Client: My nanobody covers a patch of loops and helices on the molybdopterin synthase sulfur carrier subunit from Actinomycetota.

The target sequence is: MAKALVRLPVGIAGPEGPARLECEGRTVGDALAACVAGQPRLRTRIFREDGSVWVGIFVNGHNIRQGGGLDTPLRDGDEIRLLPPIAGG

The starting nanobody is: QVQLQESGGGLVQAGDSLRLSCTTSGSISSSMRFGWFRQAPGEEREFGASIFFADFANYADSVKGRFTISRDNAKNTVYLQMNSLKAEDTAVYYCAAYRAWFSSGESAYKYWGQGTQVTVSS

The predicted pose of the binder on its target:
């Protein structure tokens, strides 16, 4: 298990939501799922109803889509940045 | 490669419950998503429920509140508990596994079981 810092922009967390969360997991996916399990509004802003991800996810500046995806391993002190989807591209 | 085998289908009366099982083979990660889809005669296959990680479950509106998806990672098994069954729940039920984290819909599921028939008489 690794402790990582998740940075959430206002477009994901909402104006009253947290800008930062400390989350724990072996992988990016594990950490995000565990961190939002009790937060249904935040969960739906990151995951679609079928469980697919619709936000950008960067670990230490690197886009996980070009690597291991949600199976990307975490180390203590890693930073996970979430980016909202860009409308229209 | 993941292979999927459904079981637990059968003939029941309206109002009854059934529990479907989907046993997987091969290596799976906690981030692999599983879904249950169903296809009634003459209809397109439709989404029923999905689960990923330990407990992120999502349901189609037609089954919400009556069906519960769960998984037991130690047994490599995904379950669909179907309560308060109705005649319109009659269908072949398919278990599917999903490896495309950033894609949605049926096309994102790569691995499919053979299906199990559920028939609900009224």
């Amino acid at each position: 298990m690794a402790k990582a810092l998740v940075r959430l922009p206002v477009g994901i967390a909402g104006p009253e939501g947290p800008a930062r969360l400390e989350c724990e997991g072996r992988t990016v996916g594990d950490a995000l799922a565990a961190c939002v399990a009790g937060q249904p509004r935040l969960r739906t802003r990151i995951f679609r109803e079928d469980g697919s991800v619709w936000v950008g996810i960067f670990v230490n500046g690197h886009n996980i889509r070009q690597g291991g995806g949600l199976d990307t391993p975490l180390r203590d002190g890693d930073e996970i940045r979430l980016l909202p989807p860009i409308a229209g591209g | 490669q993941v292979q999927l085998q459904e079981s637990g289908g059968g003939l029941v009366q309206a109002g009854d419950s059934l529990r479907l099982s989907c046993t997987t083979s091969g290596s799976i990660s906690s981030s692999m998503r599983f879904g249950w889809f169903r296809q009634a005669p003459g209809e397109e296959r439709e989404f029923g429920a999905s689960i990923f990680f330990a407990d992120f479950a999502n349901y189609a509106d037609s089954v919400k509140g009556r069906f519960t998806i769960s998984r037991d990672n130690a047994k490599n098994t995904v379950y669909l508990q179907m309560n308060s069954l109705k005649a319109e729940d009659t269908a072949v039920y398919y278990c599917a596994a999903y490896r495309a984290w950033f894609s949605s819909g049926e096309s994102a599921y790569k691995y499919w079981g053979q299906g199990t028939q559920v028939t609900v008489s009224s």

Consultant: That surface mixes exposed backbone, hydrophobic side chains and charges. Every structure and outcome here is computed, not measured. Numbering is sequential along each chain, with no antibody scheme. Replacements are always in the binder, and each mutant is made from and compared with the best design so far, the incumbent.

Client: Binder A54 in CDR2 has no steady contact, and F102 in CDR3 rests on target V53, I64 and R65. Do A54L and F102W undermine what the start does well?

Consultant: No, they are predicted to build on it, and this mutant becomes the incumbent. L54 reaches target A33 and V36. W102 keeps the old contacts, adds target I57 and G69, and hydrogen-bonds with R48 and the V55 backbone. Larger side chains probably fill spare room, though the credit cannot be divided.

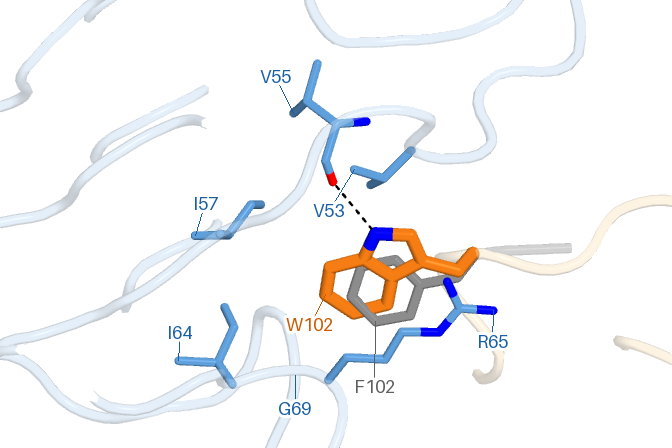
F102W beside target V53, V55, I57, I64 and R65, with the old side chain gray, the new one orange and the target blue. Dashes in these pictures mark polar contacts in a single prediction; the discussion ignores those that don't recur across predictions.

Client: Describe binding with F53M, L54V and W101Y. Binder F53 touches target L32, A33 and F47, and L54 touches A33 and V36. W101 lies along target G68 to D71, pairing backbones with V53.

Consultant: It is predicted to be far weaker than the incumbent's, with no reliable placement. Trimming three hydrophobic side chains together may remove too much buried surface.

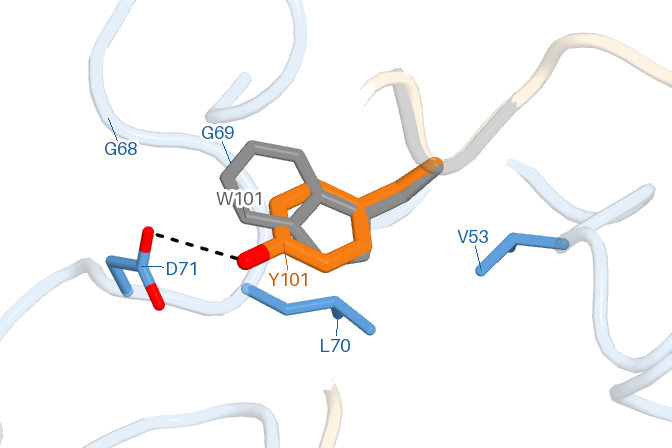
W101Y near target V53 and G68 to D71.

Client: What happens with S31T, S104R and A108D? Binder S31 touches target L70 and hydrogen-bonds to D71, S104 hydrogen-bonds to target D50, and A108 has no lasting contact.

Consultant: Predicted binding increases greatly, and all three are carried forward. T31 keeps the serine's contacts, and D108 stays off the target. R104 forms a salt bridge with target D50 and lies against R48 despite their like charges. Binder F52, F56 and N58 also gain contacts at target E49 and D50, so a better grip on that acidic loop is a plausible cause.

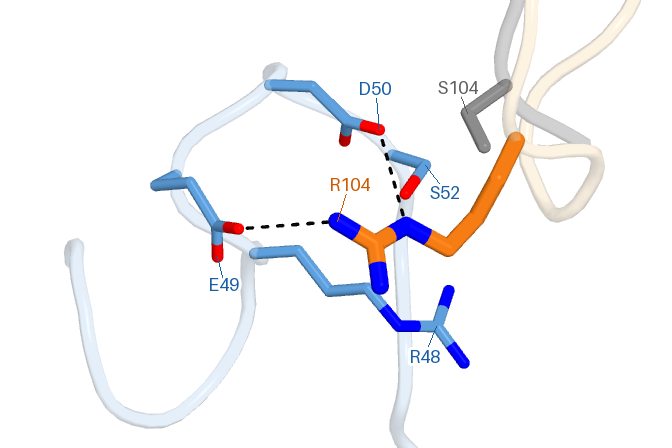
S104R beside target R48, E49, D50 and S52.

Client: If we make L54S, F56L and N58Q, do we lose affinity? Binder L54 now touches target A33 and F47, its backbone bonding to R43. F56 spans target R43, F47 and E49 to G51, and N58 hydrogen-bonds to the D50 backbone.

Consultant: Yes, predicted affinity falls sharply, and the binding position becomes uncertain. Serine and leucine probably cover target F47 less well, while the longer glutamine may misplace a hydrogen bond.

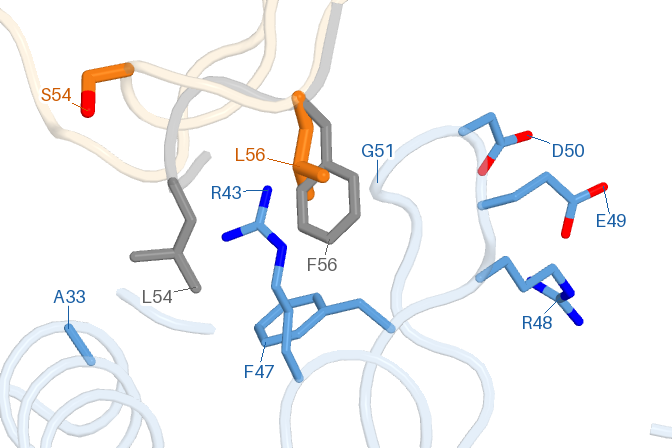
F56L and L54S overlaid on the earlier pose, near target A33, R43 and F47.

Client: What is the impact of S29R, W102H and R104K? Binder S29 hydrogen-bonds to target D71, W102 nestles among target V53, I57 and I64, and R104 pairs with target D50.

Consultant: Strongly negative, most likely, with no dependable complex predicted. Histidine offers less hydrophobic surface, lysine has fewer hydrogen-bonding options, and arginine may crowd position 29. Any could be responsible.

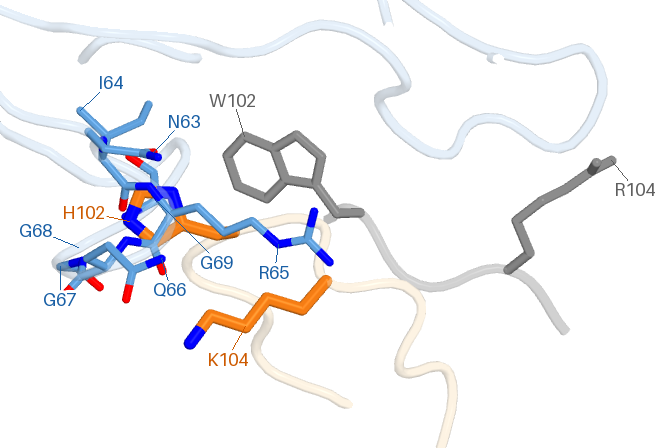
W102H and R104K overlaid on the earlier pose, with target N63 to G69.

Client: Does a mutant with T31I, F53S and R99M outperform the incumbent? Binder T31 hydrogen-bonds to target D71, R99 forms a salt bridge with it, and F53 touches target G29, F47 and L70.

Consultant: No, it is predicted to underperform badly and finds no clear fit. Neither isoleucine nor methionine can supply those polar bonds, and serine gives up the ring's packing.

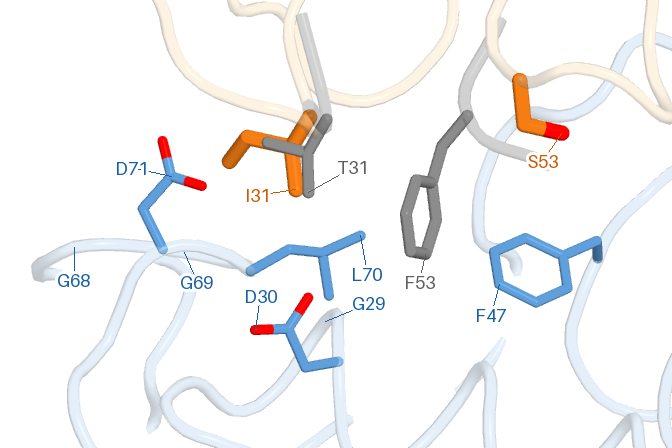
T31I and F53S overlaid on the earlier pose, near target G29, F47, L70 and D71.

Client: Do S29G and L54V undermine the incumbent? Binder S29 bonds to target D71, and L54 sits on target A33 and F47.

Consultant: Yes, severely in the prediction, which leaves the docking unresolved. Glycine has no hydroxyl to offer, and valine may fall short of the hydrophobic patch.

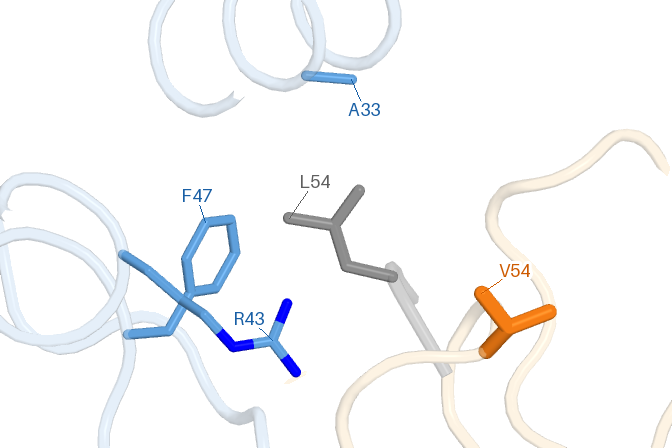
L54V overlaid on the earlier pose, near target A33, R43 and F47.

Client: Describe binding with T31S, F52R and R104A. Binder T31 meets target L70 and D71, F52 lies on target D50 to S52, and R104 pairs with D50.

Consultant: It is predicted to be much weaker, with no trustworthy arrangement. Alanine cannot keep the salt bridge, but the result does not convict any single replacement.

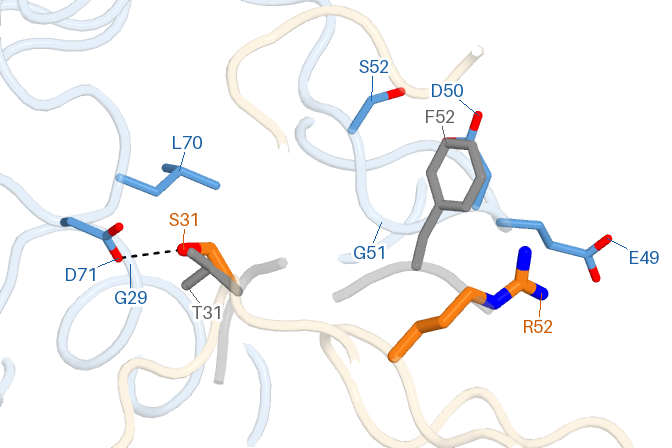
F52R and T31S with target E49 to S52, L70 and D71.

Client: What happens with S30A and F52L? Binder S30 only grazes target D30, while F52 covers target D50 to S52.

Consultant: Predicted binding decreases steeply, and no placement is convincing. Position 52 has more contact to lose, so I suspect branched leucine fits that loop poorly.

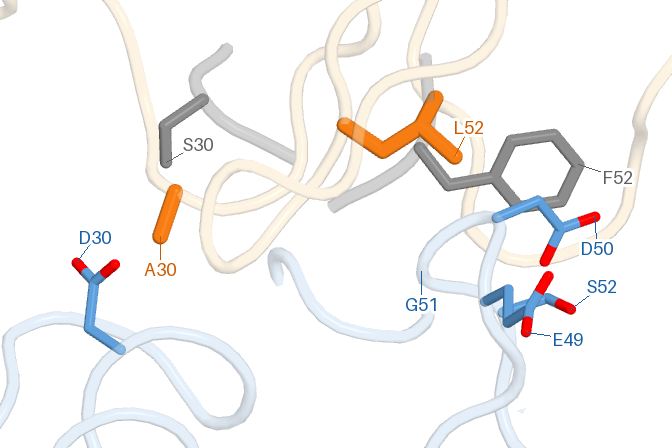
F52L and S30A near target D30 and E49 to S52.

Client: Do we lose affinity with S30Y, F56S and R99K? Binder S30 brushes target D30, F56 reaches from target R43 to the acidic loop, and R99 pairs with target D71.

Consultant: Yes, a great deal by prediction, and the pose is doubtful. Serine probably leaves a gap where the ring lay, though the added tyrosine or shorter lysine may also matter.

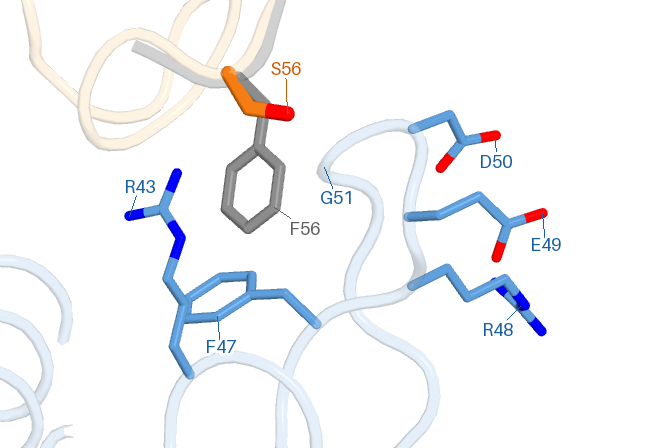
F56S overlaid on the earlier pose, near target R43 and F47 to G51.

Client: What is the impact of R99K and W102Y? Binder R99 pairs with target D71, and W102 sits among target V53, I57 and I64, bonding to the V55 backbone.

Consultant: Very negative, most likely, as no secure complex is predicted. Charge and aromatic character survive, so the exact shapes and hydrogen-bond geometry may be what count.

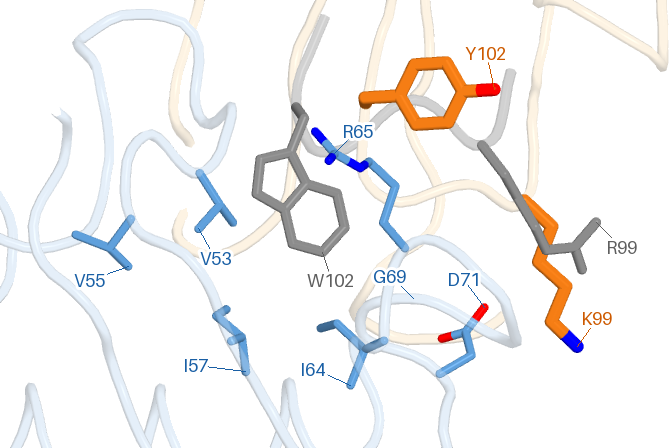
W102Y and R99K with target V53, V55, I57, I64 and D71.

Client: Do S29D and F52I outperform the incumbent? Binder S29 bonds to target D71, and F52 rests on target D50 to S52.

Consultant: No, they are predicted to do far worse, without a settled position. Aspartate may repel target D71, and isoleucine may suit the loop no better than leucine.

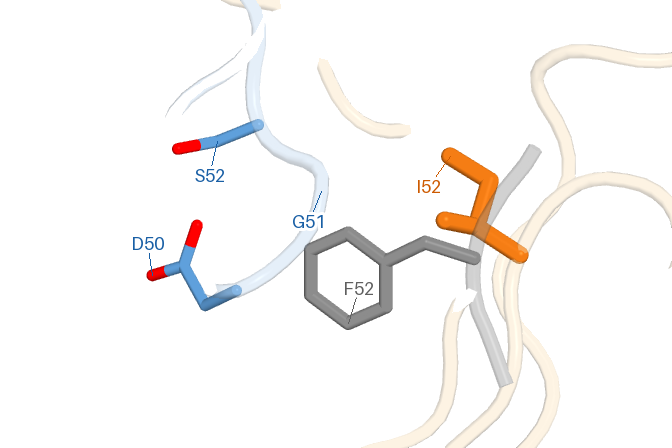
F52I overlaid on the earlier pose, beside target D50, G51 and S52.

Client: Do T31S and W102Y undermine the interface? Binder T31 meets target L70 and D71, and W102 occupies the site by target V53 and I57.

Consultant: Yes, heavily in the prediction, with no credible docking. Serine made the same contacts at position 31 earlier, which casts more suspicion on losing tryptophan.

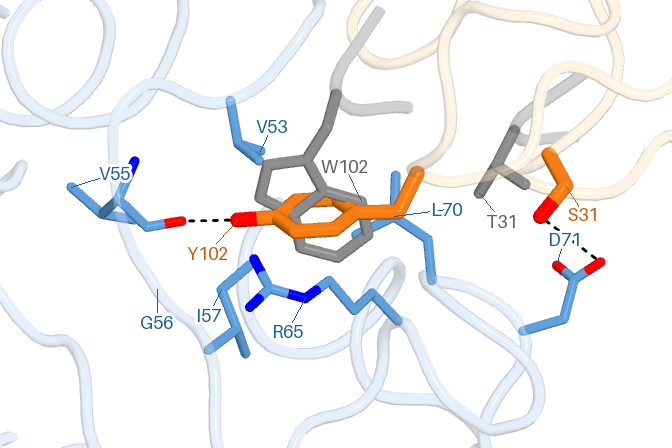
W102Y and T31S with target V53, V55, I57, L70 and D71.

Client: Describe binding with F52R and Y98D. Binder F52 lies on target D50 to S52, and Y98 has no steady contact.

Consultant: It is predicted to be tighter, making this the new incumbent. R52 still touches target G51 and S52 and adds a hydrogen bond to the D50 backbone. Arginine plausibly combines a flat face with donors suited to this loop. D98 makes no steady contact but could help indirectly. F52R's earlier poor showing may therefore reflect the replacements accompanying it.

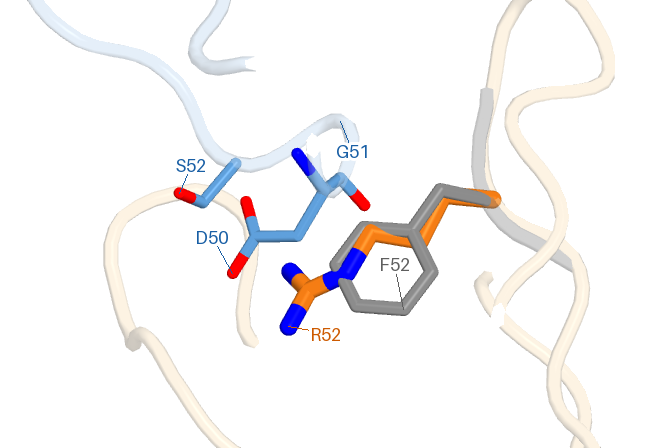
F52R beside target D50, G51 and S52.

Client: What happens with R52F, F56L and R104A? Binder R52 bonds to the target D50 backbone, R104 pairs with its side chain, and F56 spans target R43, F47 and E49 to G51.

Consultant: Predicted binding decreases markedly. F52 regains its old packing without the hydrogen bond, L56 touches only target R43, and A104 hardly reaches the target. Binder L54 also loses its bond to R43. Small gains at target G29 and D30 apparently cannot offset the loosened loop.

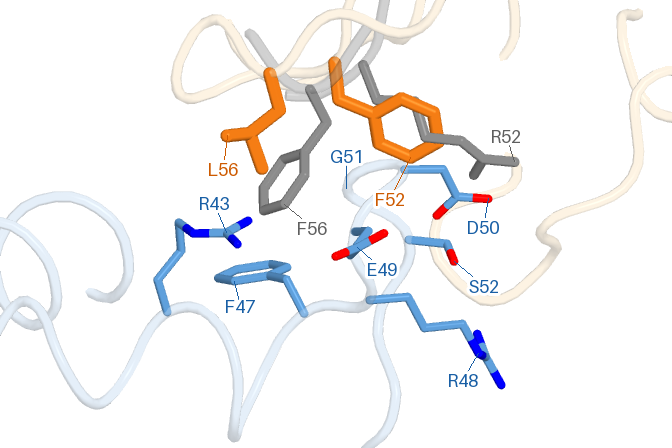
F56L and R52F near target R43 and F47 to S52.

Client: Do we lose affinity with R52I and W102D? Binder R52 bonds to the target D50 backbone, and W102 packs among target V53, I57 and I64.

Consultant: Yes, predicted affinity plunges, and no pose is reliable. Isoleucine cannot make that bond, and aspartate would put a charge in a largely hydrophobic site.

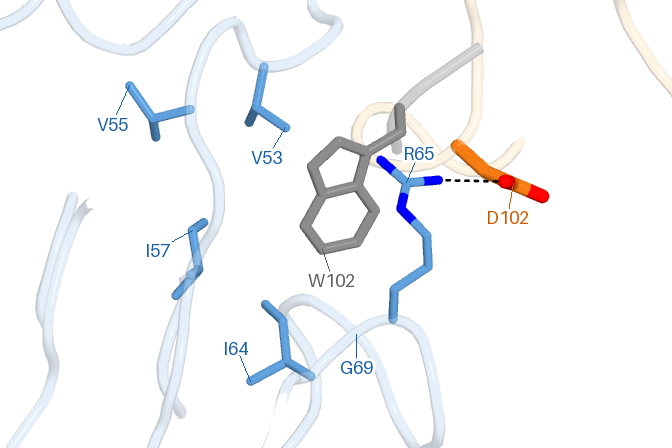
W102D among target V53, V55, I57, I64 and R65.

Client: What is the impact of T31N, W101Y and W102S? Binder T31 meets target L70 and D71, W101 covers target G68 to D71, and W102 touches target V53, I57 and I64.

Consultant: Sharply negative, most likely, and the predicted placement is unclear. Losing both tryptophans probably strips away much of CDR3's packing.

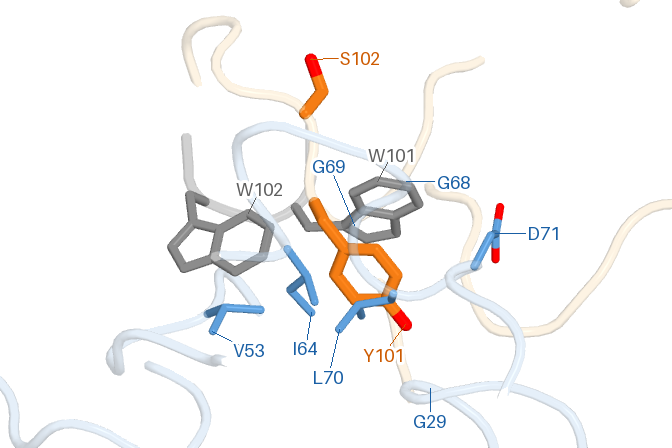
W101Y and W102S overlaid on the earlier pose, near target V53, I64 and G68 to D71.

Client: Do S103D, R104A and K110D outperform the incumbent? Binder S103 skims target S52, R104 meets target R48 and D50, and K110 has no steady contact.

Consultant: No, they are predicted to perform about alike, so the incumbent stays. A104 touches only target R48, and D110 stays clear. However, D103 forms a salt bridge with target R65, binder R52 takes over the one with D50, and the backbones of binder W102 and G105 gain hydrogen bonds. These may compensate for losing R104.

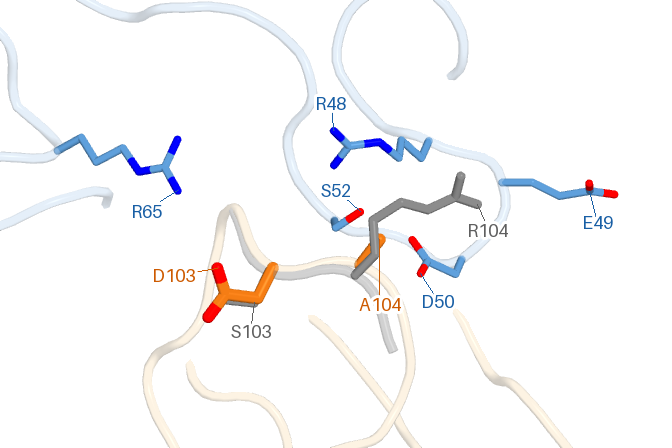
R104A and S103D near target R48, D50, S52 and R65.

Client: Do S29N, R52S and W102Y undermine the incumbent? Binder S29 bonds to target D71, R52 to the target D50 backbone, and W102 to the target V55 backbone.

Consultant: Yes, greatly by prediction, leaving no well-defined complex. All three bonds are at risk. W102Y again accompanies a steep drop, although it never appears alone.

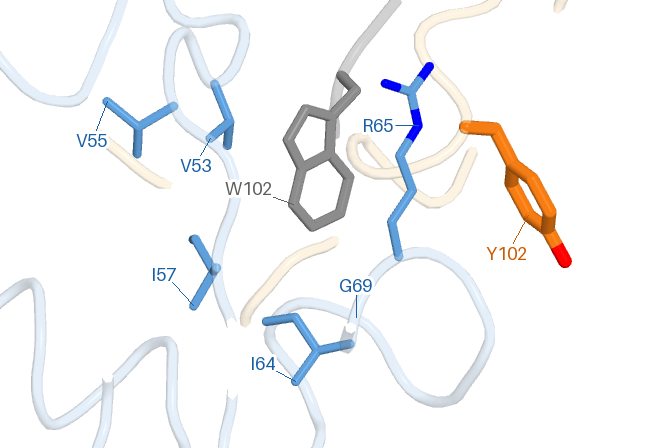
W102Y overlaid on the earlier pose, among target V53, V55, I57, I64 and R65.

Client: Which design comes out best?

Consultant: The one carrying S31T, F52R, A54L, Y98D, F102W, S104R and A108D. It is predicted to bind far better than the start, with a confidently modelled interface.

Its sequence is: QVQLQESGGGLVQAGDSLRLSCTTSGSISSTMRFGWFRQAPGEEREFGASIRFLDFANYADSVKGRFTISRDNAKNTVYLQMNSLKAEDTAVYYCAADRAWWSRGESDYKYWGQGTQVTVSS

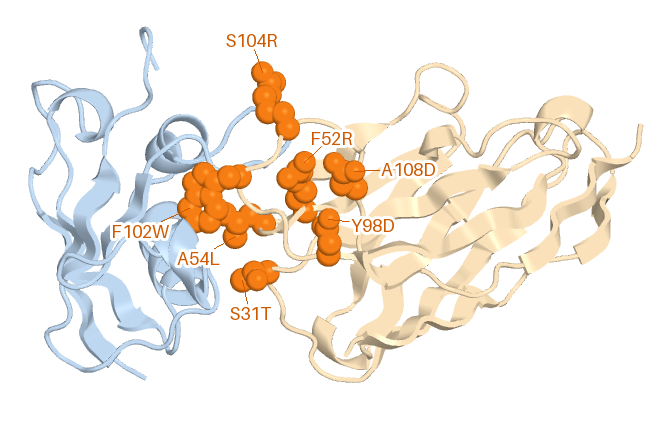
The final complex, with the target pale blue, the binder pale orange and side chains that differ from the start as orange spheres.

Client: What does this target want from a binder?

Consultant: The predictions favor large hydrophobic side chains in two places. Binder W102 fills the site by target V53, I57 and I64, with W101 alongside on G68 to D71. Binder F53, L54 and F56 gather around target F47.

They also favor donors and positive charge at the acidic spots: binder S29, T31 and R99 at target D71, and R52, N58 and R104 at target D50. R104 looks replaceable when other salt bridges form.

They disfavor shrinking the hydrophobic residues, putting leucine or isoleucine at binder position 52, and removing the donors around target D71. Because the replacements always come in groups, each single-position preference remains an inference.